The target is an Hsp20/alpha crystallin family protein from Histomonas meleagridis.

Target sequence: MLSCFNTQRRGFFRTKYCPLADVFKTNKGYEIQIEFPGVKKDDIIIDVEEKILNITAIKNYKQSDSAKPIHNEIKYGTVTRKFRLPSNIETEAIEASLADGVLTLSIPTKEKPKTEIKIL

Starting minibinder: GILIIEGIEIDVRERGGNLYMLFRTPKGEMPAIVDEDDEMLYDATNLTEEEQERLERIMRRIARIYRERRNQ

Predicted complex (target, then binder):
């Protein structure tokens, strides 16, 4: 299980919130899926700087004035994930989509030349 | 398989020439992938530059070990 939570710290509600992510190797490169429940596309910033993929999102508190909290576990505010990318990726071909609270990044690698050898 | 290198437990799995590594550190679990050309992708969210360099050295050691197994 992959987790950004540091359950060893006493101040659990003061622990930096770190959205969960899955990383896959695909035939065309890599795919990263990051859970951003309740986060809108306009509140997500994605950039690559010196081989570090930076994903920053703002999770806004959406409580009506008529609701009084009794117990709060959901963390809000700015959340980040960072990934070191290999040098063999096509940075300008990276694509991202957000659906059902999951951000999906497609990170294609550079194609290698192939030579097919036919049997005559 | 599970390796311990420099006091760090690493769960390593090989699939299709790629190495999938999970580093179990005091800061949490760090996933990494090292491909067949020894190119690396890993979660850098909570890592300093020094920690990144150290873990990359360990990843290269693991990749070298697995590549040498395949050449035998």
């Amino acid at each position: 299980m992959l987790s950004c939570f540091n359950t060893q710290r006493r101040g659990f509600f003061r622990t930096k919130y770190c959205p969960l992510a899955d990383v896959f190797k695909t035939n065309k490169g890599y795919e990263i899926q990051i859970e951003f429940p309740g986060v809108k596309k306009d509140d997500i910033i994605i950039d690559v700087e010196e081989k570090i993929l930076n994903i920053t999102a703002i999770k806004n508190y959406k409580q009506s004035d008529s609701a009084k909290p009794i117990h709060n576990e959901i963390k809000y505010g700015t959340v980040t994930r960072k990934f070191r990318l290999p040098s063999n990726i096509e940075t300008e071909a990276i694509e991202a989509s957000l659906a059902d609270g999951v951000l999906t990044l497609s990170i294609p690698t550079k194609e290698k030349p192939k030579t097919e050898i036919k049997i005559l | 398989g599970i390796l311990i290198i420099e006091g760090i437990e690493i769960d390593v799995r090989e699939r299709g020439g790629n190495l999938y590594m999970l580093f179990r550190t005091p800061k949490g679990e760090m996933p990494a992938i090292v491909d067949e050309d020894d190119e690396m992708l890993y979660d850098a969210t909570n890592l300093t530059e020094e920690e990144q360099e150290r873990l990359e050295r360990i990843m290269r050691r693991i990749a070298r070990i697995y590549r040498e197994r395949r050449n035998q």

All structures and binding effects described here were computed, not measured.

## Mutant 1

One would expect the binder carrying p.Thr45Val/p.Glu56Asp to bind far more weakly than the starting design, our initial reference. Thr45 had hydrogen-bonded to target Arg81 and the Lys82 backbone, while Glu56 formed a salt bridge with target Arg84. The mutant had no reliable pose, but valine's missing hydroxyl and aspartate's shorter reach were plausible causes.

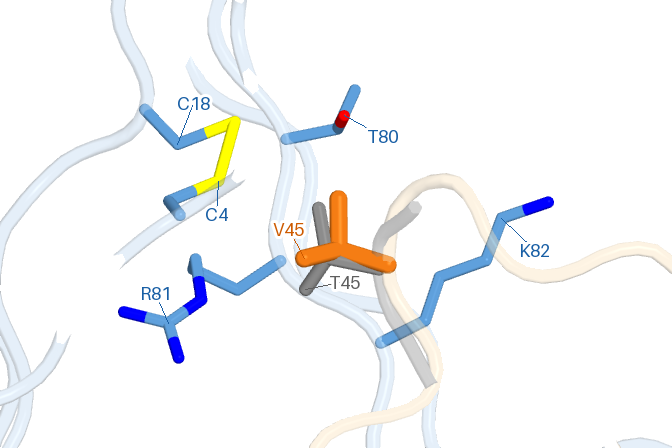
p.Thr45Val, with the old side chain in gray, the new one in orange, and target residues including Arg81 and Lys82 in blue. Dashes in these pictures mark polar contacts in a single prediction; the text follows the consensus of the predictions, so the two can differ.

## Mutant 2

With p.Leu22Tyr/p.Leu41Lys, predicted binding deteriorated sharply versus the reference, and no convincing complex emerged. Leu22 had made no consistent contact, but Leu41 had nestled against target Tyr30, Leu85 and Pro86. That greasy patch was probably a poor home for a charged lysine.

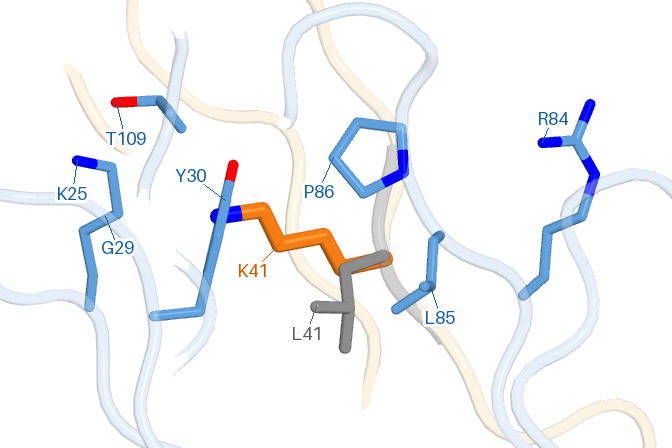
p.Leu41Lys, overlaid on the earlier design's pose, with target Tyr30, Leu85 and Pro86.

## Mutant 3

The binder with p.Glu39Asn/p.Thr45Asp was predicted to bind less avidly than the reference. The shorter Asn39 lost glutamate's hydrogen bonds to target Ser87. Asp45 formed a salt bridge with target Arg81 but gave up backbone pairing with Lys82, so the matching charge apparently failed to cover the losses.

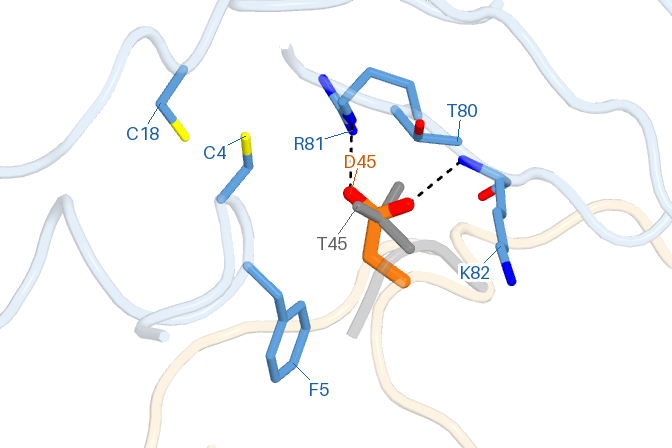
p.Thr45Asp with target Thr80, Arg81 and Lys82.

## Mutant 4

For this binder, p.Pro31Ile/p.Tyr42Phe helped predicted binding, and the mutant became the reference. Phe42 kept tyrosine's backbone pairing and packing with target Arg84, and binder Gln52 gained a hydrogen bond to that arginine. Position 31 had no steady contact before or after. Isoleucine may have suited its strand better than proline, but neither mutation was tested alone.

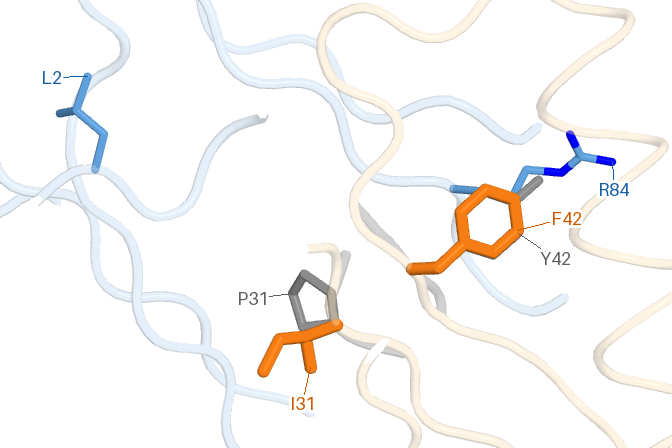
p.Pro31Ile/p.Tyr42Phe with target Leu2 and Arg84.

## Mutant 5

With p.Glu29Asp/p.Thr45Trp included, the binder was expected to underperform the new reference. Position 29 only grazed the target either way. Trp45 reached target Lys16 and Cys18 and kept backbone pairing with Lys82, but lost threonine's side-chain hydrogen bonds. Bulk seemed a poor substitute for the hydroxyl.

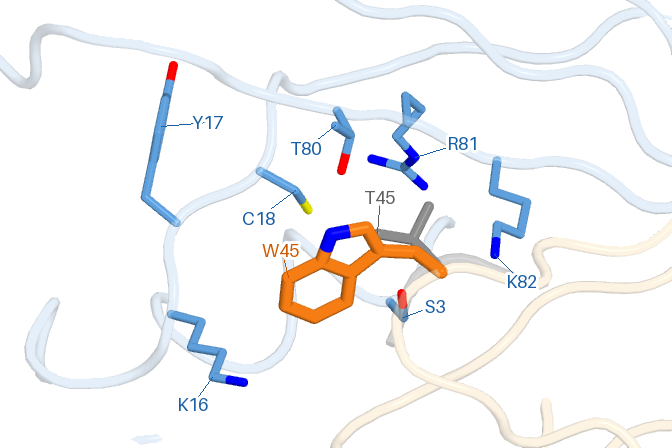
p.Thr45Trp with target Lys16, Cys18, Arg81 and Lys82.

## Mutant 6

A look at p.Tyr20Lys/p.Ala44Tyr showed severely impaired computed binding relative to the reference. Tyr20 had only brushed target Lys25, whereas Ala44 had sat against target Lys82 and Phe83, pairing backbones with the former. A tyrosine might have crowded this loop position, though there was no trustworthy pose to confirm it.

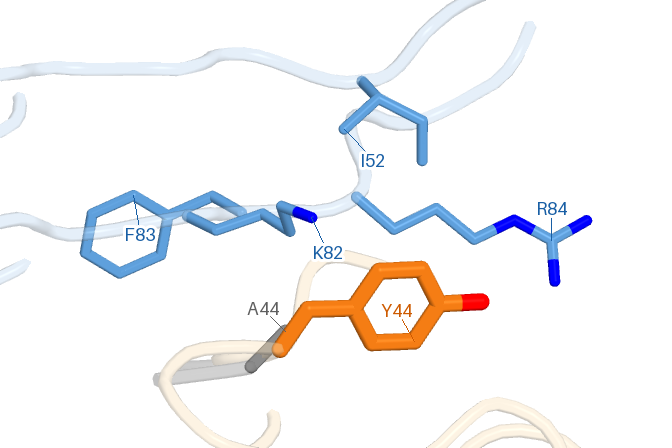
p.Ala44Tyr with target Ile52, Lys82, Phe83 and Arg84.

## Mutant 7

One would expect the p.Glu29Gly/p.Asp43Leu mutant to bind far more weakly than the reference, and its placement was uncertain. Asp43 had formed a salt bridge with target Arg81, which leucine could not supply. Glu29 had made only glancing contacts, but a flexible glycine may have loosened its strand.

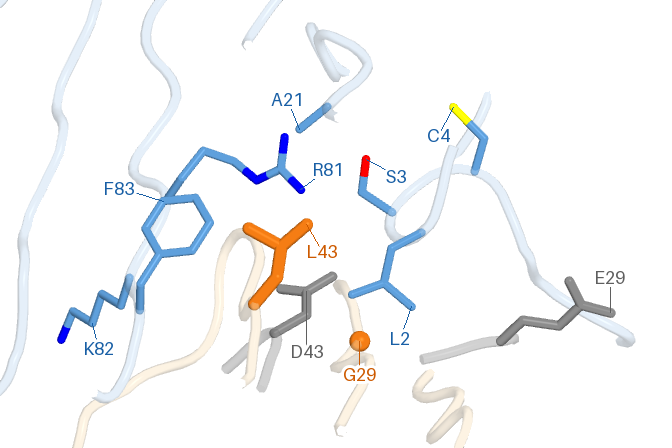
p.Glu29Gly/p.Asp43Leu with target Ser3, Cys4, Arg81 and Phe83.

## Mutant 8

With p.Met40Tyr/p.Gln52Asn, modelled binding deteriorated versus the reference. Met40 had skimmed target residues Arg84 to Pro86, and Tyr40 settled against Arg84. On the binder's helix, however, Asn52 lost glutamine's hydrogen bond to that arginine, probably because its amide fell short.

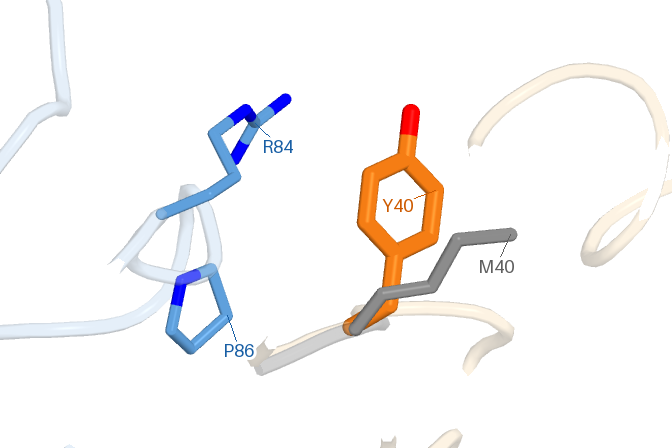
p.Met40Tyr with target Arg84 and Pro86.

## Mutant 9

The binder with p.Gly28Trp/p.Gln52Trp was predicted to bind less avidly than the reference. Trp28, in a loop, gained only a faint contact with target Phe5. Trp52 traded the hydrogen bond to target Arg84 for a light touch. Neither large ring appeared to find a pocket.

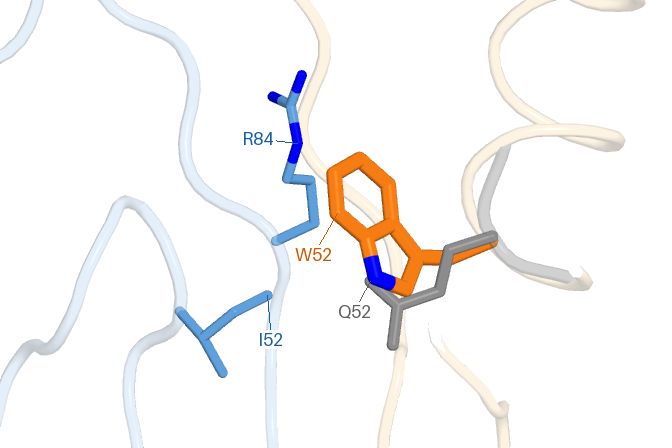
p.Gln52Trp with the target's Ile52 and Arg84.

## Mutant 10

For this binder, p.Lys27Arg/p.Glu39Ile greatly hindered predicted binding compared with the reference, leaving no dependable pose. The first mutation conserved a charge at the fringe of the interface. The second seemed the likelier cause, since isoleucine's side chain could not reproduce Glu39's hydrogen bonds to target Ser87.

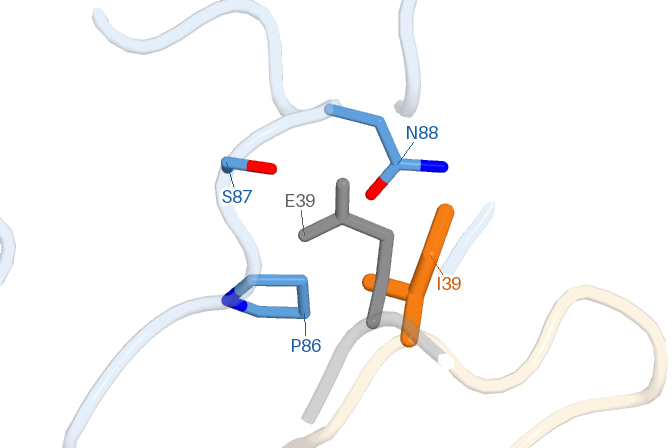
p.Glu39Ile with target Pro86, Ser87 and Asn88.

## Mutant 11

With p.Glu39Asp/p.Leu47Val included, the binder was expected to trail the reference. Asp39 still bonded to the side chain of target Ser87 but no longer to its backbone, suggesting that length mattered even with the charge preserved. Val47 also lost leucine's contact with target Phe5, and binder Gln52 let go of target Arg84.

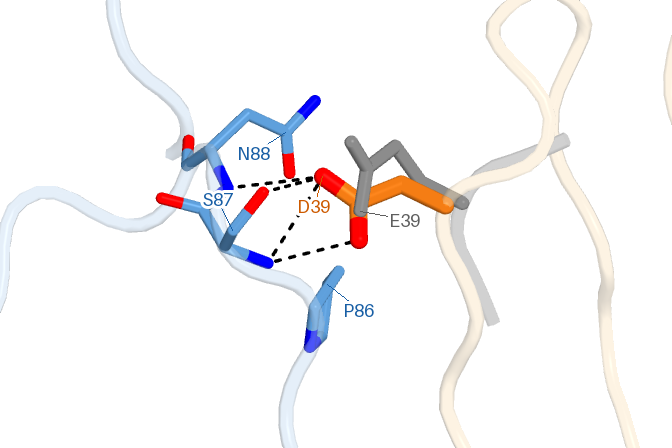
p.Glu39Asp with target Pro86, Ser87 and Asn88.

## Mutant 12

A look at p.Phe42Tyr/p.Ala44Phe showed much weaker computed binding than the reference. Restoring Tyr42 left that position's contacts unchanged. Phe44 added packing against target Ile52 and Arg84, but neighbouring binder Thr45 lost its hydrogen bond to target Arg81. The ring may have been too large for the loop to sit comfortably.

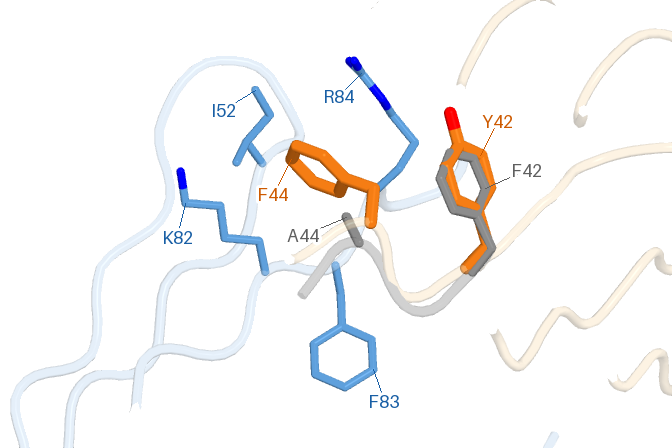
p.Phe42Tyr/p.Ala44Phe with target Ile52, Lys82, Phe83 and Arg84.

## Mutant 13

One would expect the p.Ala44Val/p.Leu55Phe mutant to bind more tightly than the reference, which it replaced. Val44 reached target Ile52 while keeping alanine's contacts with Lys82 and Phe83, plausibly filling a space too snug for an aromatic ring. Helix position 55 made no lasting target contact either way, although an effect through the binder's fold remained possible.

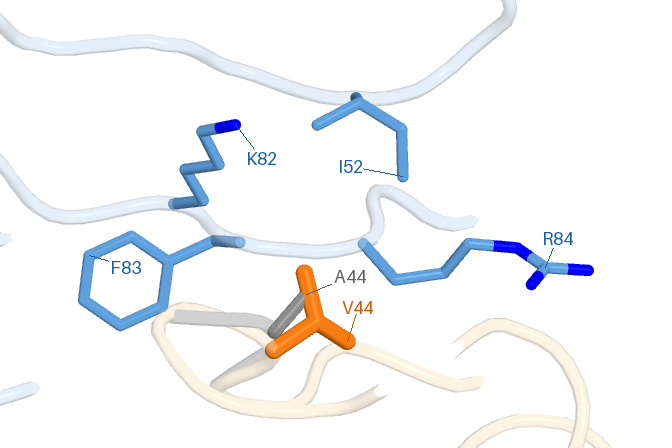
p.Ala44Val with target Ile52, Lys82, Phe83 and Arg84.

## Mutant 14

With p.Asp35Met/p.Glu36Gln, predicted binding fell steeply versus the new reference. Asp35's hydrogen bond to target Asn88 disappeared, as did Glu36's slight contact with target Lys112. The binder also shifted, losing packing on target Lys25 and Tyr30, so the acidic pair may have helped orient it.

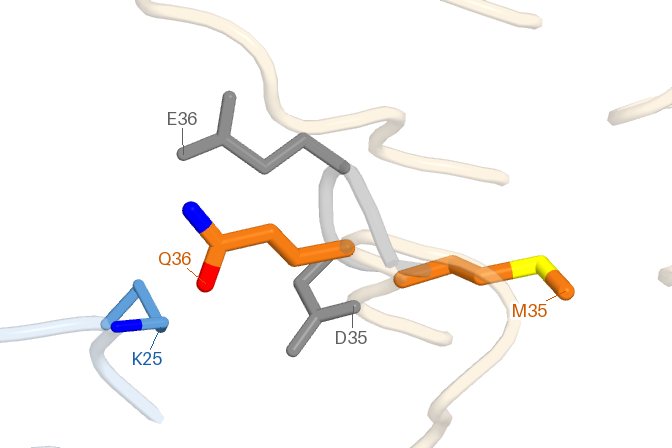
p.Asp35Met/p.Glu36Gln with target Lys25, the old binder overlaid on the new pose.

## Mutant 15

The binder with p.Asn18Glu/p.Thr45Asn was predicted to bind far less avidly than the reference. Position 18 rested against target Lys25 before and after. Asn45 hydrogen-bonded to target Thr80 in place of Arg81 and Lys82, losing the backbone pairing too. Polarity alone apparently could not replace threonine's geometry.

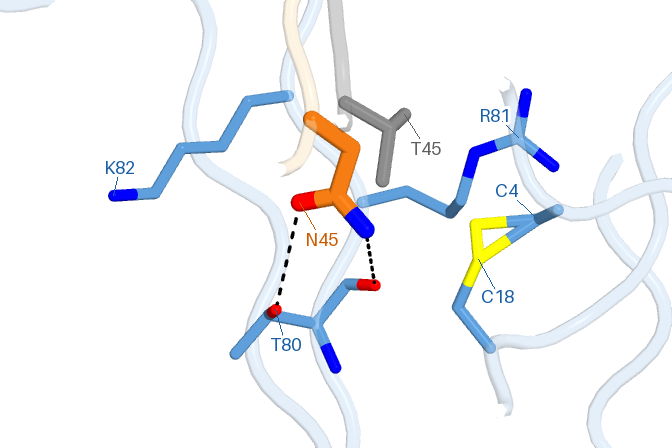
p.Thr45Asn with target Thr80, Arg81 and Lys82.

## Mutant 16

For this binder, p.Ile33Gln/p.Phe42Arg badly hindered modelled binding relative to the reference. Polar Gln33 lost isoleucine's packing against target Tyr30. Arg42 kept the backbone pairing but placed a positive charge beside target Arg84. Either could have driven the accompanying shift in pose, which cost contacts with target Lys25 and Asn88.

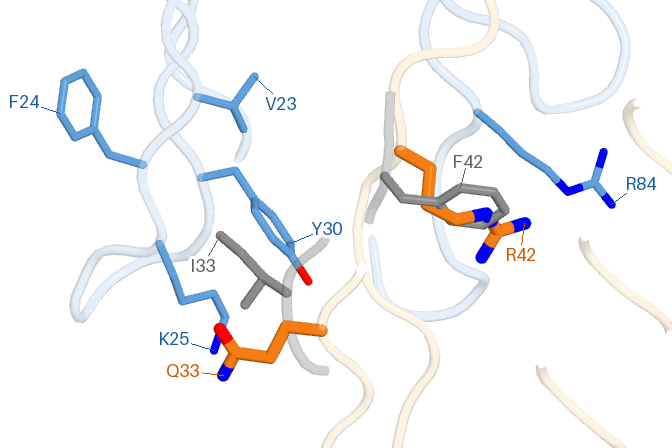
p.Ile33Gln/p.Phe42Arg with target Val23, Lys25, Tyr30 and Arg84.

## Mutant 17

With p.Ile4Asn/p.Leu47Tyr included, the binder was expected to outbind the reference, and both mutations were kept. Neither strand position 4 nor loop position 47 touched the target consistently in the reference or the mutant, so the contacts did not explain the gain.

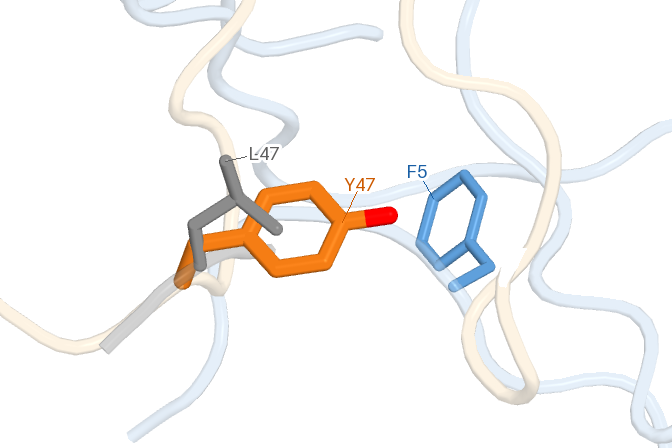
p.Leu47Tyr with target Phe5.

## The resulting design

Mutant 17 was the best overall, with far better predicted binding than the start. It carried p.Ile4Asn/p.Pro31Ile/p.Tyr42Phe/p.Ala44Val/p.Leu47Tyr/p.Leu55Phe.

Final sequence: GILNIEGIEIDVRERGGNLYMLFRTPKGEMIAIVDEDDEMLFDVTNYTEEEQERFERIMRRIARIYRERRNQ

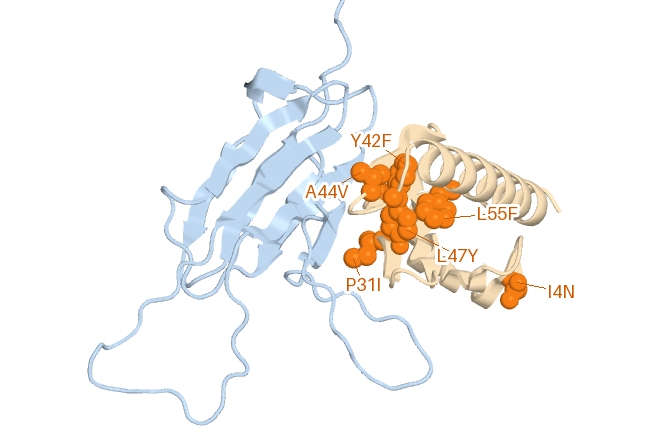
The final complex, with the target in pale blue, the binder in pale orange and side chains that differ from the start as orange spheres.

## What this target wants

The predictions favor a binder strand and loop running along target Arg81 to Asn88, with binder positions 42, 44 and 45 pairing backbones with target Arg84 and Lys82. Because mutations came in pairs, individual side-chain preferences are inferences.

On the polar side, they favor binder Glu39 reaching target Ser87, Thr45 bonding to target Arg81 and Lys82, and acids at binder positions 43 and 56 facing target Arg81 and Arg84. For packing, they favor hydrophobic binder Ile33 and Leu41 around target Tyr30, an uncharged aromatic at 42 against target Arg84, and a compact valine at 44 beside target Ile52.

They disfavor positive charges at binder positions 41 and 42, aromatic rings at 44, shorter or nonpolar residues at 39, replacing Thr45, and stripping the acids from 35, 36 and 43. Extra contacts generally did not pay when they came at the cost of existing hydrogen bonds.